The target is a ribosomal protein eL8/eL30/eS12/Gadd45 domain-containing protein from Eubacteriales.

Target sequence: MGTPDRTLGALGLCAKARALVCGTPMICEALAGRRKPRLTVLAADNSAATDKRLEDKCRYYGVPTVRIAQDGEALARAVGKSGRLAAVAVTDENLCRLVRSTLDTRNENHNT

Starting nanobody, numbered sequentially along its chain: EVQLVESGGGLVQAGGSLRLSCVASGIITDSYLLAWYRQPPGNERDWVATIYRKYLLYADSVKGRFTVSRDNAKNTLYLQMNSLEPEDTATYYCWDDDRKIWGQGTLVTVSS

Folding the sequences together gives this model.
Amino acid sequence: MGTPDRTLGALGLCAKARALVCGTPMICEALAGRRKPRLTVLAADNSAATDKRLEDKCRYYGVPTVRIAQDGEALARAVGKSGRLAAVAVTDENLCRLVRSTLDTRNENHNT
Amino acid sequence: EVQLVESGGGLVQAGGSLRLSCVASGIITDSYLLAWYRQPPGNERDWVATIYRKYLLYADSVKGRFTVSRDNAKNTLYLQMNSLEPEDTATYYCWDDDRKIWGQGTLVTVSS
């Protein structure tokens, strides 16, 4: 049993720290710029076309992508936006590490 | 071969408080990502709280009641647990994400 809220909580911290780029157009612009994303996070309920567009662009620029378990409405709420977001991108290395740490659910069943 | 040793668990009445400690046998600094997890009897291990640099994250079920902190001079991670409820009954584990190691756990039992 994972804790699906911890990833959204970490993304909320990214937003508060101004280390988050929200939405596909802004992410594509950031990928080509100086404030390059470190990780792109995709909502669970995107169309295949939306996911492919972002994944291909991120791959071209060497930026990893991950999909979270929550939908675009939950993602938007977590980062202080109304409606839906298909994706956000983390631009800070330390906060990227924090977000990545919330995505490893396989360790939840591990005992010492 | 760093080890983590939890302590401070025990039997407490609902509404009470406990402070858990996790002592590392090696150096921990602000750059270490440290977390508390808990495993209720018969259930999977659930995330509780994370501390990384200045960032603190909490599971929704413990927000406002639990506080994670660290003392780097003592290589120790803490979990202050207030307003304990029977649902908080679990074995509590600390996790060092940098070294990928778990502690052995400390049992907390909250009676009604």

None of these binders has been made or tested; every structure and outcome is a prediction.

Trial 1 makes two swaps in the binder, Tyr55Trp in CDR2 and Asp98Tyr in CDR3. The starting design has no reliable placement on the target, so neither old residue has known partners. Is this a gain, a loss or a wash?

Result: A predicted loss. The variant cannot be placed reliably either, and neither swap can be blamed alone. Both are dropped.

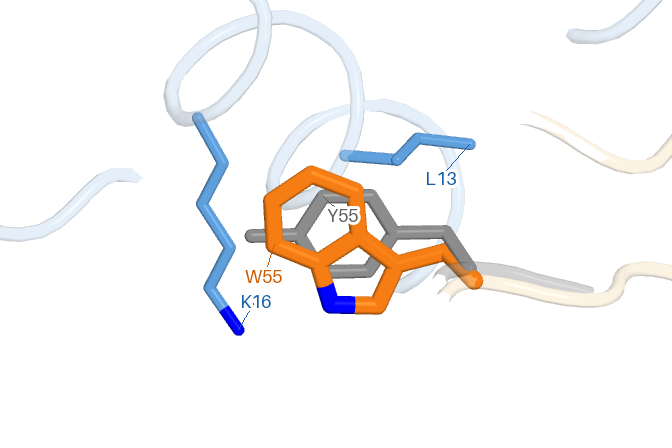
Tyr55Trp near target Leu13 and Lys16, with the old binder overlaid on the new pose, the old side chain gray, the new one orange and target residues blue. These views use one predicted model apiece and draw its polar contacts as dashes; the description keeps to bonds found in a majority of the models.

Trial 2 tries Tyr55Arg alone, trading that ring, its partners still unknown, for a flexible, positive side chain. Would you expect this to improve, impair or maintain binding?

Result: It likely impairs binding. There are no trustworthy contacts to explain why, and the starting design stays.

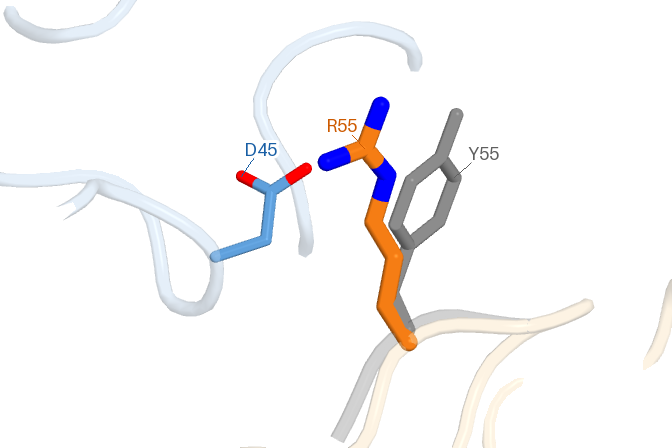
Tyr55Arg near target Asp45, with the old binder overlaid on the new pose.

Trial 3 pairs Tyr52Gln in CDR2 with Trp95Asn in CDR3, turning aromatic residues with unknown contacts into smaller amides. Is this variant predicted to bind more strongly?

Result: No, it is predicted to bind more weakly, and is set aside. Its placement remains uncertain, leaving the cause open.

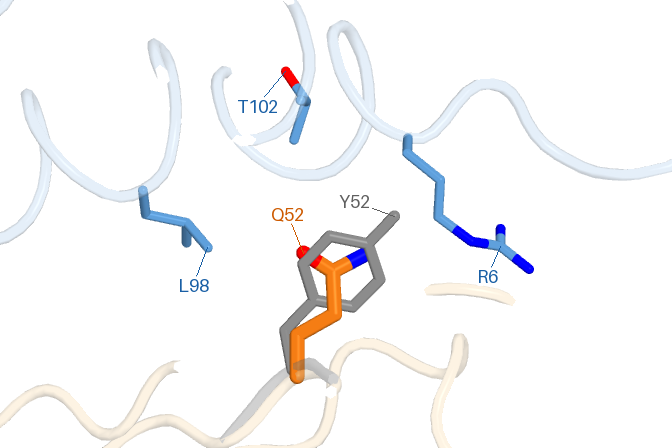
Tyr52Gln near target Arg6, Leu98 and Thr102, with the old binder overlaid on the new pose.

Trial 4 makes Arg53Tyr in CDR2, where the arginine has no established partner. If this variant were made, would it lose grip on the target?

Result: No, its grip is expected to tighten. The binder now has a credible placement, with Tyr53 against target Asn94. The ring may fit there better than arginine's guanidinium group. This becomes the best design so far.

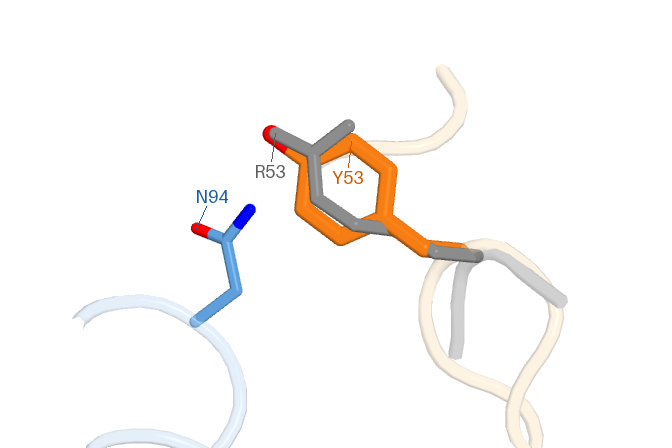
Arg53Tyr beside target Asn94.

Trial 5 makes Tyr52Ser in that design. The binder's Tyr52 rests against Asn94, Arg97 and Leu98 on a target helix. How would you characterise the outcome?

Result: Greatly impaired binding is predicted, and the binder loses its clear placement. Serine keeps a hydroxyl but probably cannot cover the helix surface as the ring does. Tyr52 stays.

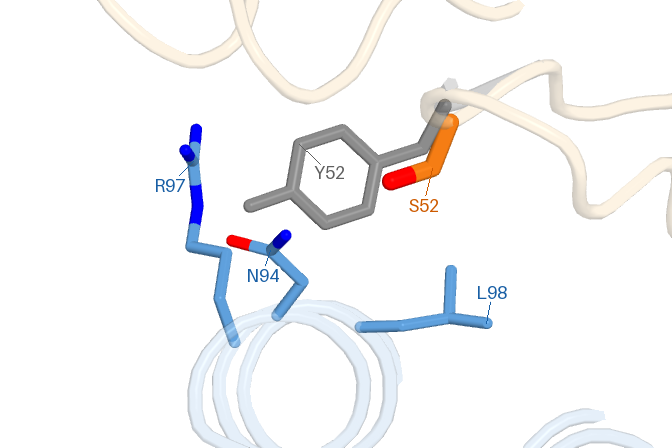
Tyr52Ser overlaid on the earlier pose, with target Asn94, Arg97 and Leu98.

Trial 6 combines Tyr53His and Leu57Thr in CDR2. Tyr53 touches target Asn94, while Leu57 nestles among target Gly9, Ala10, Leu13 and Leu98. Gain, loss or wash?

Result: A large predicted loss, with no dependable placement, so neither swap is kept. A shorter, more polar threonine plausibly suits that nonpolar patch poorly, though the histidine may contribute too.

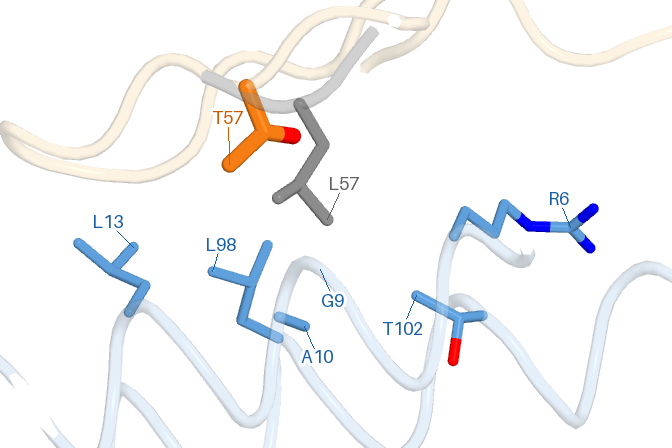
Leu57Thr among target Arg6, Gly9, Ala10, Leu13, Leu98 and Thr102.

Trial 7 makes Tyr52Gly, removing the side chain that lies against target Asn94, Arg97 and Leu98. Should that improve, impair or maintain binding?

Result: It likely impairs binding severely, and is discarded. The variant has no settled position on the target. As with serine, lost ring packing is a reasonable explanation, and glycine may also make the loop floppier.

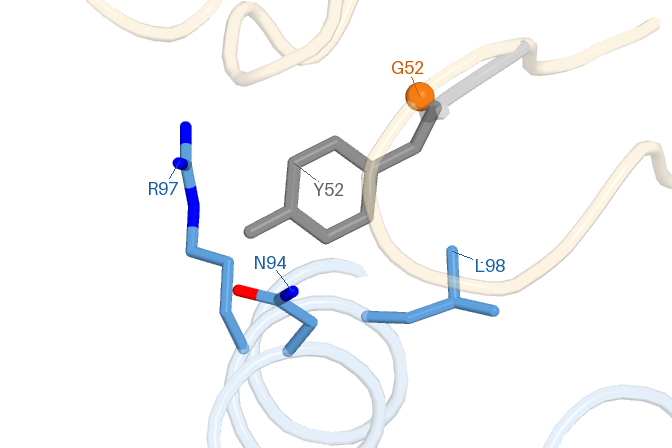
Tyr52Gly overlaid on the earlier pose, with target Asn94, Arg97 and Leu98.

Trial 8 makes Asp98Glu in CDR3, lengthening a side chain that forms a salt bridge with target Arg97. Is this variant predicted to bind more strongly?

Result: No, modelled binding is weaker, and the placement becomes uncertain. The charge is unchanged, so the bridge may depend on aspartate's shorter reach. The binder keeps Asp98.

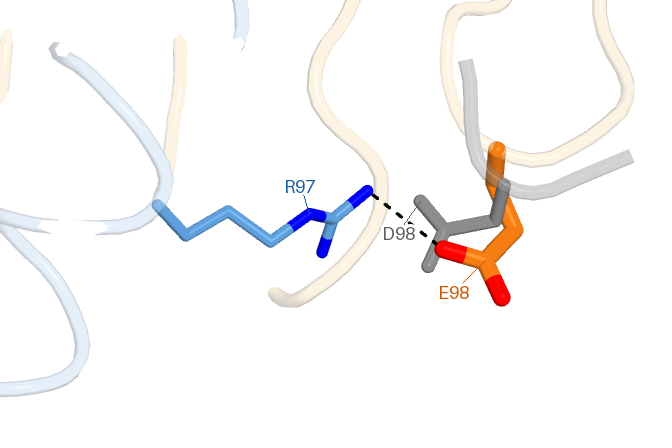
Asp98Glu beside target Arg97.

Trial 9 pairs Tyr55Trp with Leu56Val in CDR2. Tyr55 lies against target Leu13, Leu95 and Leu98, while Leu56 only grazes Leu13. Would this variant lose its grip?

Result: No, its predicted grip tightens, and both swaps carry forward. Trp55 keeps those leucine contacts and also reaches target Asn94, while Val56 still just brushes Leu13. The larger ring may cover the patch better, though its effect is not isolated. In trial 1, the same swap comes with a different companion and background.

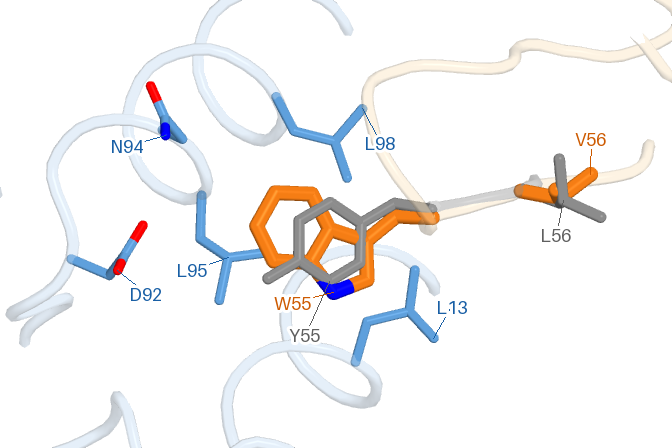
Tyr55Trp and Leu56Val with target Leu13, Asp92, Asn94, Leu95 and Leu98.

Trial 10 combines Ser31Leu in CDR1 with Val56Ile in CDR2. The old residues make only glancing contact, with target Arg97 and Leu13 respectively. How would you describe the effect on binding?

Result: Predicted binding is greatly impaired, and both swaps are dropped. The new residues skim the same partners, so the contacts do not explain the loss.

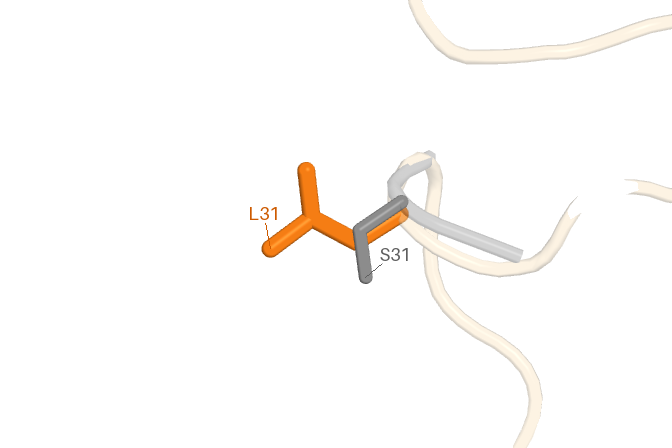
Ser31Leu, with no target residue near enough to be drawn.

Trial 11 makes Leu33Ile in CDR1 and Tyr53Lys in CDR2. Leu33 sits against target Arg97, Leu98 and Ser101, and Tyr53 against target Asn94. Is it a gain, a loss or a wash?

Result: A predicted gain, making this the best design so far. Ile33 keeps Arg97 and Ser101 but leaves Leu98, and Lys53 still meets Asn94, so that contact needs no ring. Elsewhere, binder Tyr37 and Tyr52 gain hydrogen bonds to target Glu108 and Arg97 respectively, while binder Asp97 loses its salt bridge to Arg97. The benefit may come from this wider adjustment, and neither swap can claim it alone.

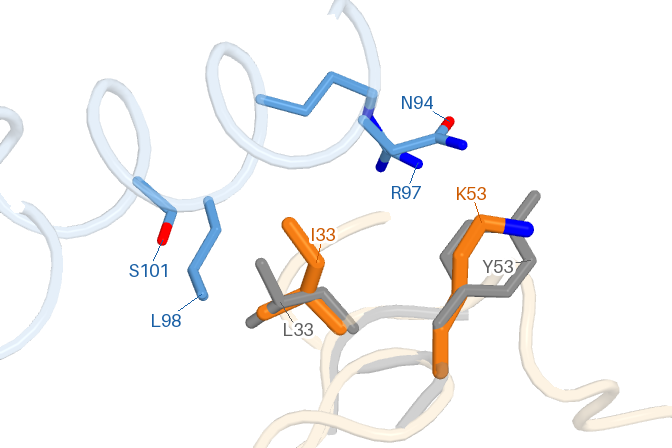
Leu33Ile and Tyr53Lys with target Asn94, Arg97, Leu98 and Ser101.

Trial 12 pairs Tyr52Phe with Val56Leu. Tyr52 presses against target Asn94, Arg97 and Leu98 and hydrogen-bonds to Asn94 and Arg97, while Val56 scarcely reaches target Leu13. Do you expect binding to improve, suffer or hold?

Result: It likely improves, and both swaps are kept. Phe52 retains the packing without those hydrogen bonds, suggesting that the ring matters more than the hydroxyl. The restored Leu56 still only grazes Leu13, though it may share the credit. Binder Ile33 regains target Leu98, binder Tyr37 leaves target Glu108, and binder Asp97 hydrogen-bonds to target Asn107 while nearing the target's like-charged Asp104.

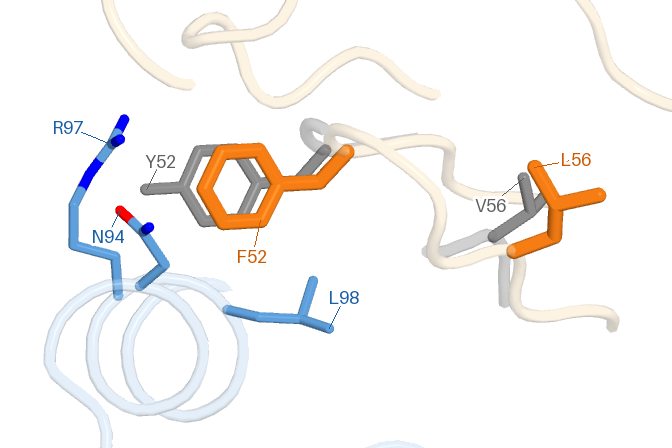
Tyr52Phe and Val56Leu with target Asn94, Arg97 and Leu98.

Trial 13 combines Ser31Arg in CDR1 with Thr50Ile in CDR2. Ser31 now makes a backbone hydrogen bond to target Arg97, and Thr50 lightly touches target Leu98. Is stronger binding predicted?

Result: No, computed binding is far weaker, and neither swap survives. The binder shifts, Arg31 finds no steady partner, and Ile50 remains at the edge of Leu98. Binder Tyr37 loses a hydrogen bond to target Arg6, and binder Asp97 moves away from target Asp104. Leucine at position 31 also accompanies a loss, so added bulk may be unwelcome there, but neither trial isolates it.

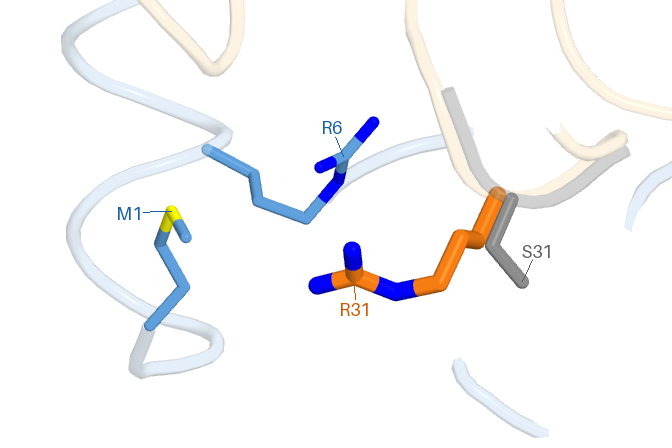
Ser31Arg with target Met1 and Arg6, the old binder overlaid on the new pose.

Trial 14 makes Ser31Thr and Phe52Asn. Ser31 has its backbone bond to target Arg97, and Phe52 covers target Asn94, Arg97 and Leu98. If made, would this variant lose grip?

Result: Yes, its grip is expected to loosen sharply, and it is rejected. No reliable placement emerges. Losing the ring at position 52 is the likeliest cause, given the serine and glycine trials, although Thr31 may add to it.

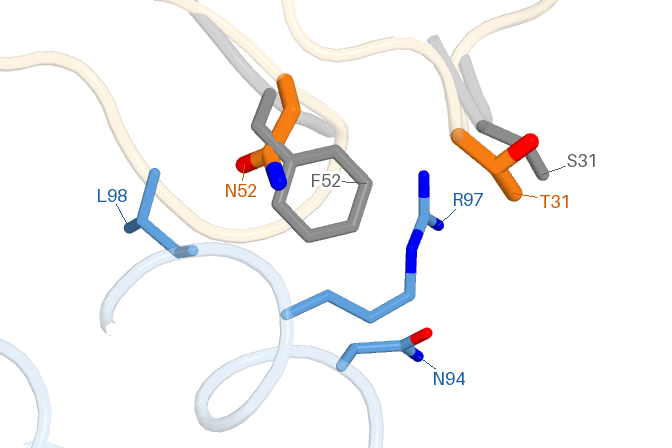
Phe52Asn and Ser31Thr overlaid on the earlier pose, with target Asn94, Arg97 and Leu98.

Trial 15 pairs Leu57Gly in CDR2 with Lys100Arg in CDR3. Leu57 contacts target Gly9, Ala10, Leu13 and Leu98, and Lys100 forms a salt bridge with target Asp104. How would you characterise this one?

Result: Severely impaired binding is predicted, the placement becomes doubtful, and both swaps are dropped. Arginine preserves the charge whereas glycine leaves the nonpolar patch uncovered, so position 57 is the stronger suspect, though it is not changed alone.

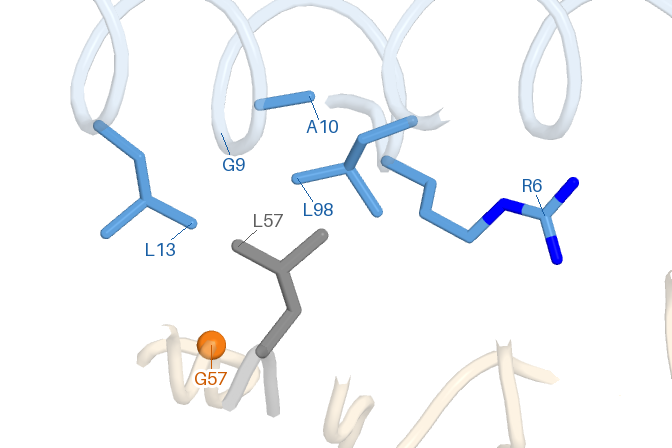
Leu57Gly among target Arg6, Gly9, Ala10, Leu13 and Leu98.

Trial 16 makes Asp97Asn in CDR3. The binder's Asp97 touches target Ser101, hydrogen-bonds to target Asn107 and lies near the target's negative Asp104. Gain, loss or wash?

Result: Roughly a wash in the predictions, so Asp97 stays. Asn97 keeps only the Ser101 contact. Relief from charge repulsion may offset the lost hydrogen bond.

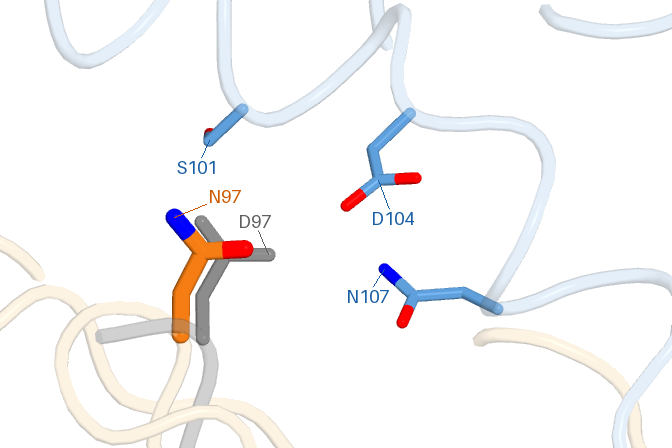
Asp97Asn with target Ser101, Asp104 and Asn107.

The best design overall comes from trial 12. It differs from the start by Leu33Ile, Tyr52Phe, Arg53Lys and Tyr55Trp, has a confidently modelled interface, and is predicted to bind far better.

Final sequence: EVQLVESGGGLVQAGGSLRLSCVASGIITDSYILAWYRQPPGNERDWVATIFKKWLLYADSVKGRFTVSRDNAKNTLYLQMNSLEPEDTATYYCWDDDRKIWGQGTLVTVSS

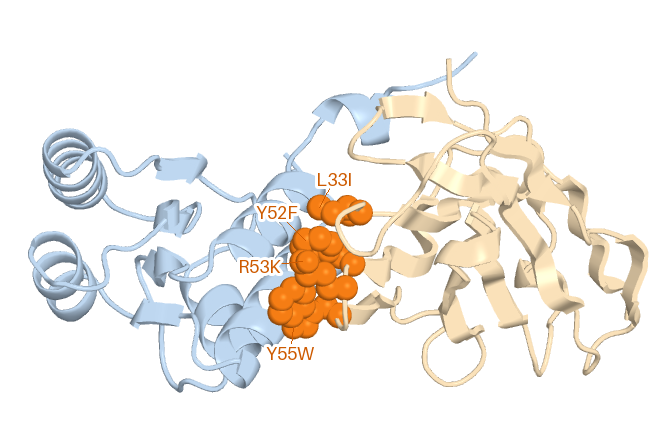
The whole final complex, with the target pale blue, the binder pale orange and the side chains that differ from the start as orange spheres.

So what does this target want from a binder? The predictions favor nonpolar CDR2 side chains laid across its helices. Binder position 52 wants an aromatic ring against target Asn94, Arg97 and Leu98, and phenylalanine suffices. Tryptophan suits position 55, against target Leu13, Asn94 and Leu95, and leucine suits position 57, over target Gly9, Ala10, Leu13 and Leu98. Binder Ile33 extends the packing to target Ser101, while position 53 accepts lysine or tyrosine beside target Asn94.

Around this core, the predictions favor keeping complementary charges: binder Asp98 with target Arg97, and binder Lys100 with target Asp104. The binder's Tyr37 and Trp47 also meet target Arg6, and its Trp95 and Trp102 meet target Asn107, with Trp102 reaching target His110, though no trial isolates their contributions.

The clearest things to avoid are stripping the ring from binder position 52 and lengthening Asp98 to glutamate. On the weaker evidence of paired swaps, the predictions also discourage shrinking Leu57 or enlarging Ser31.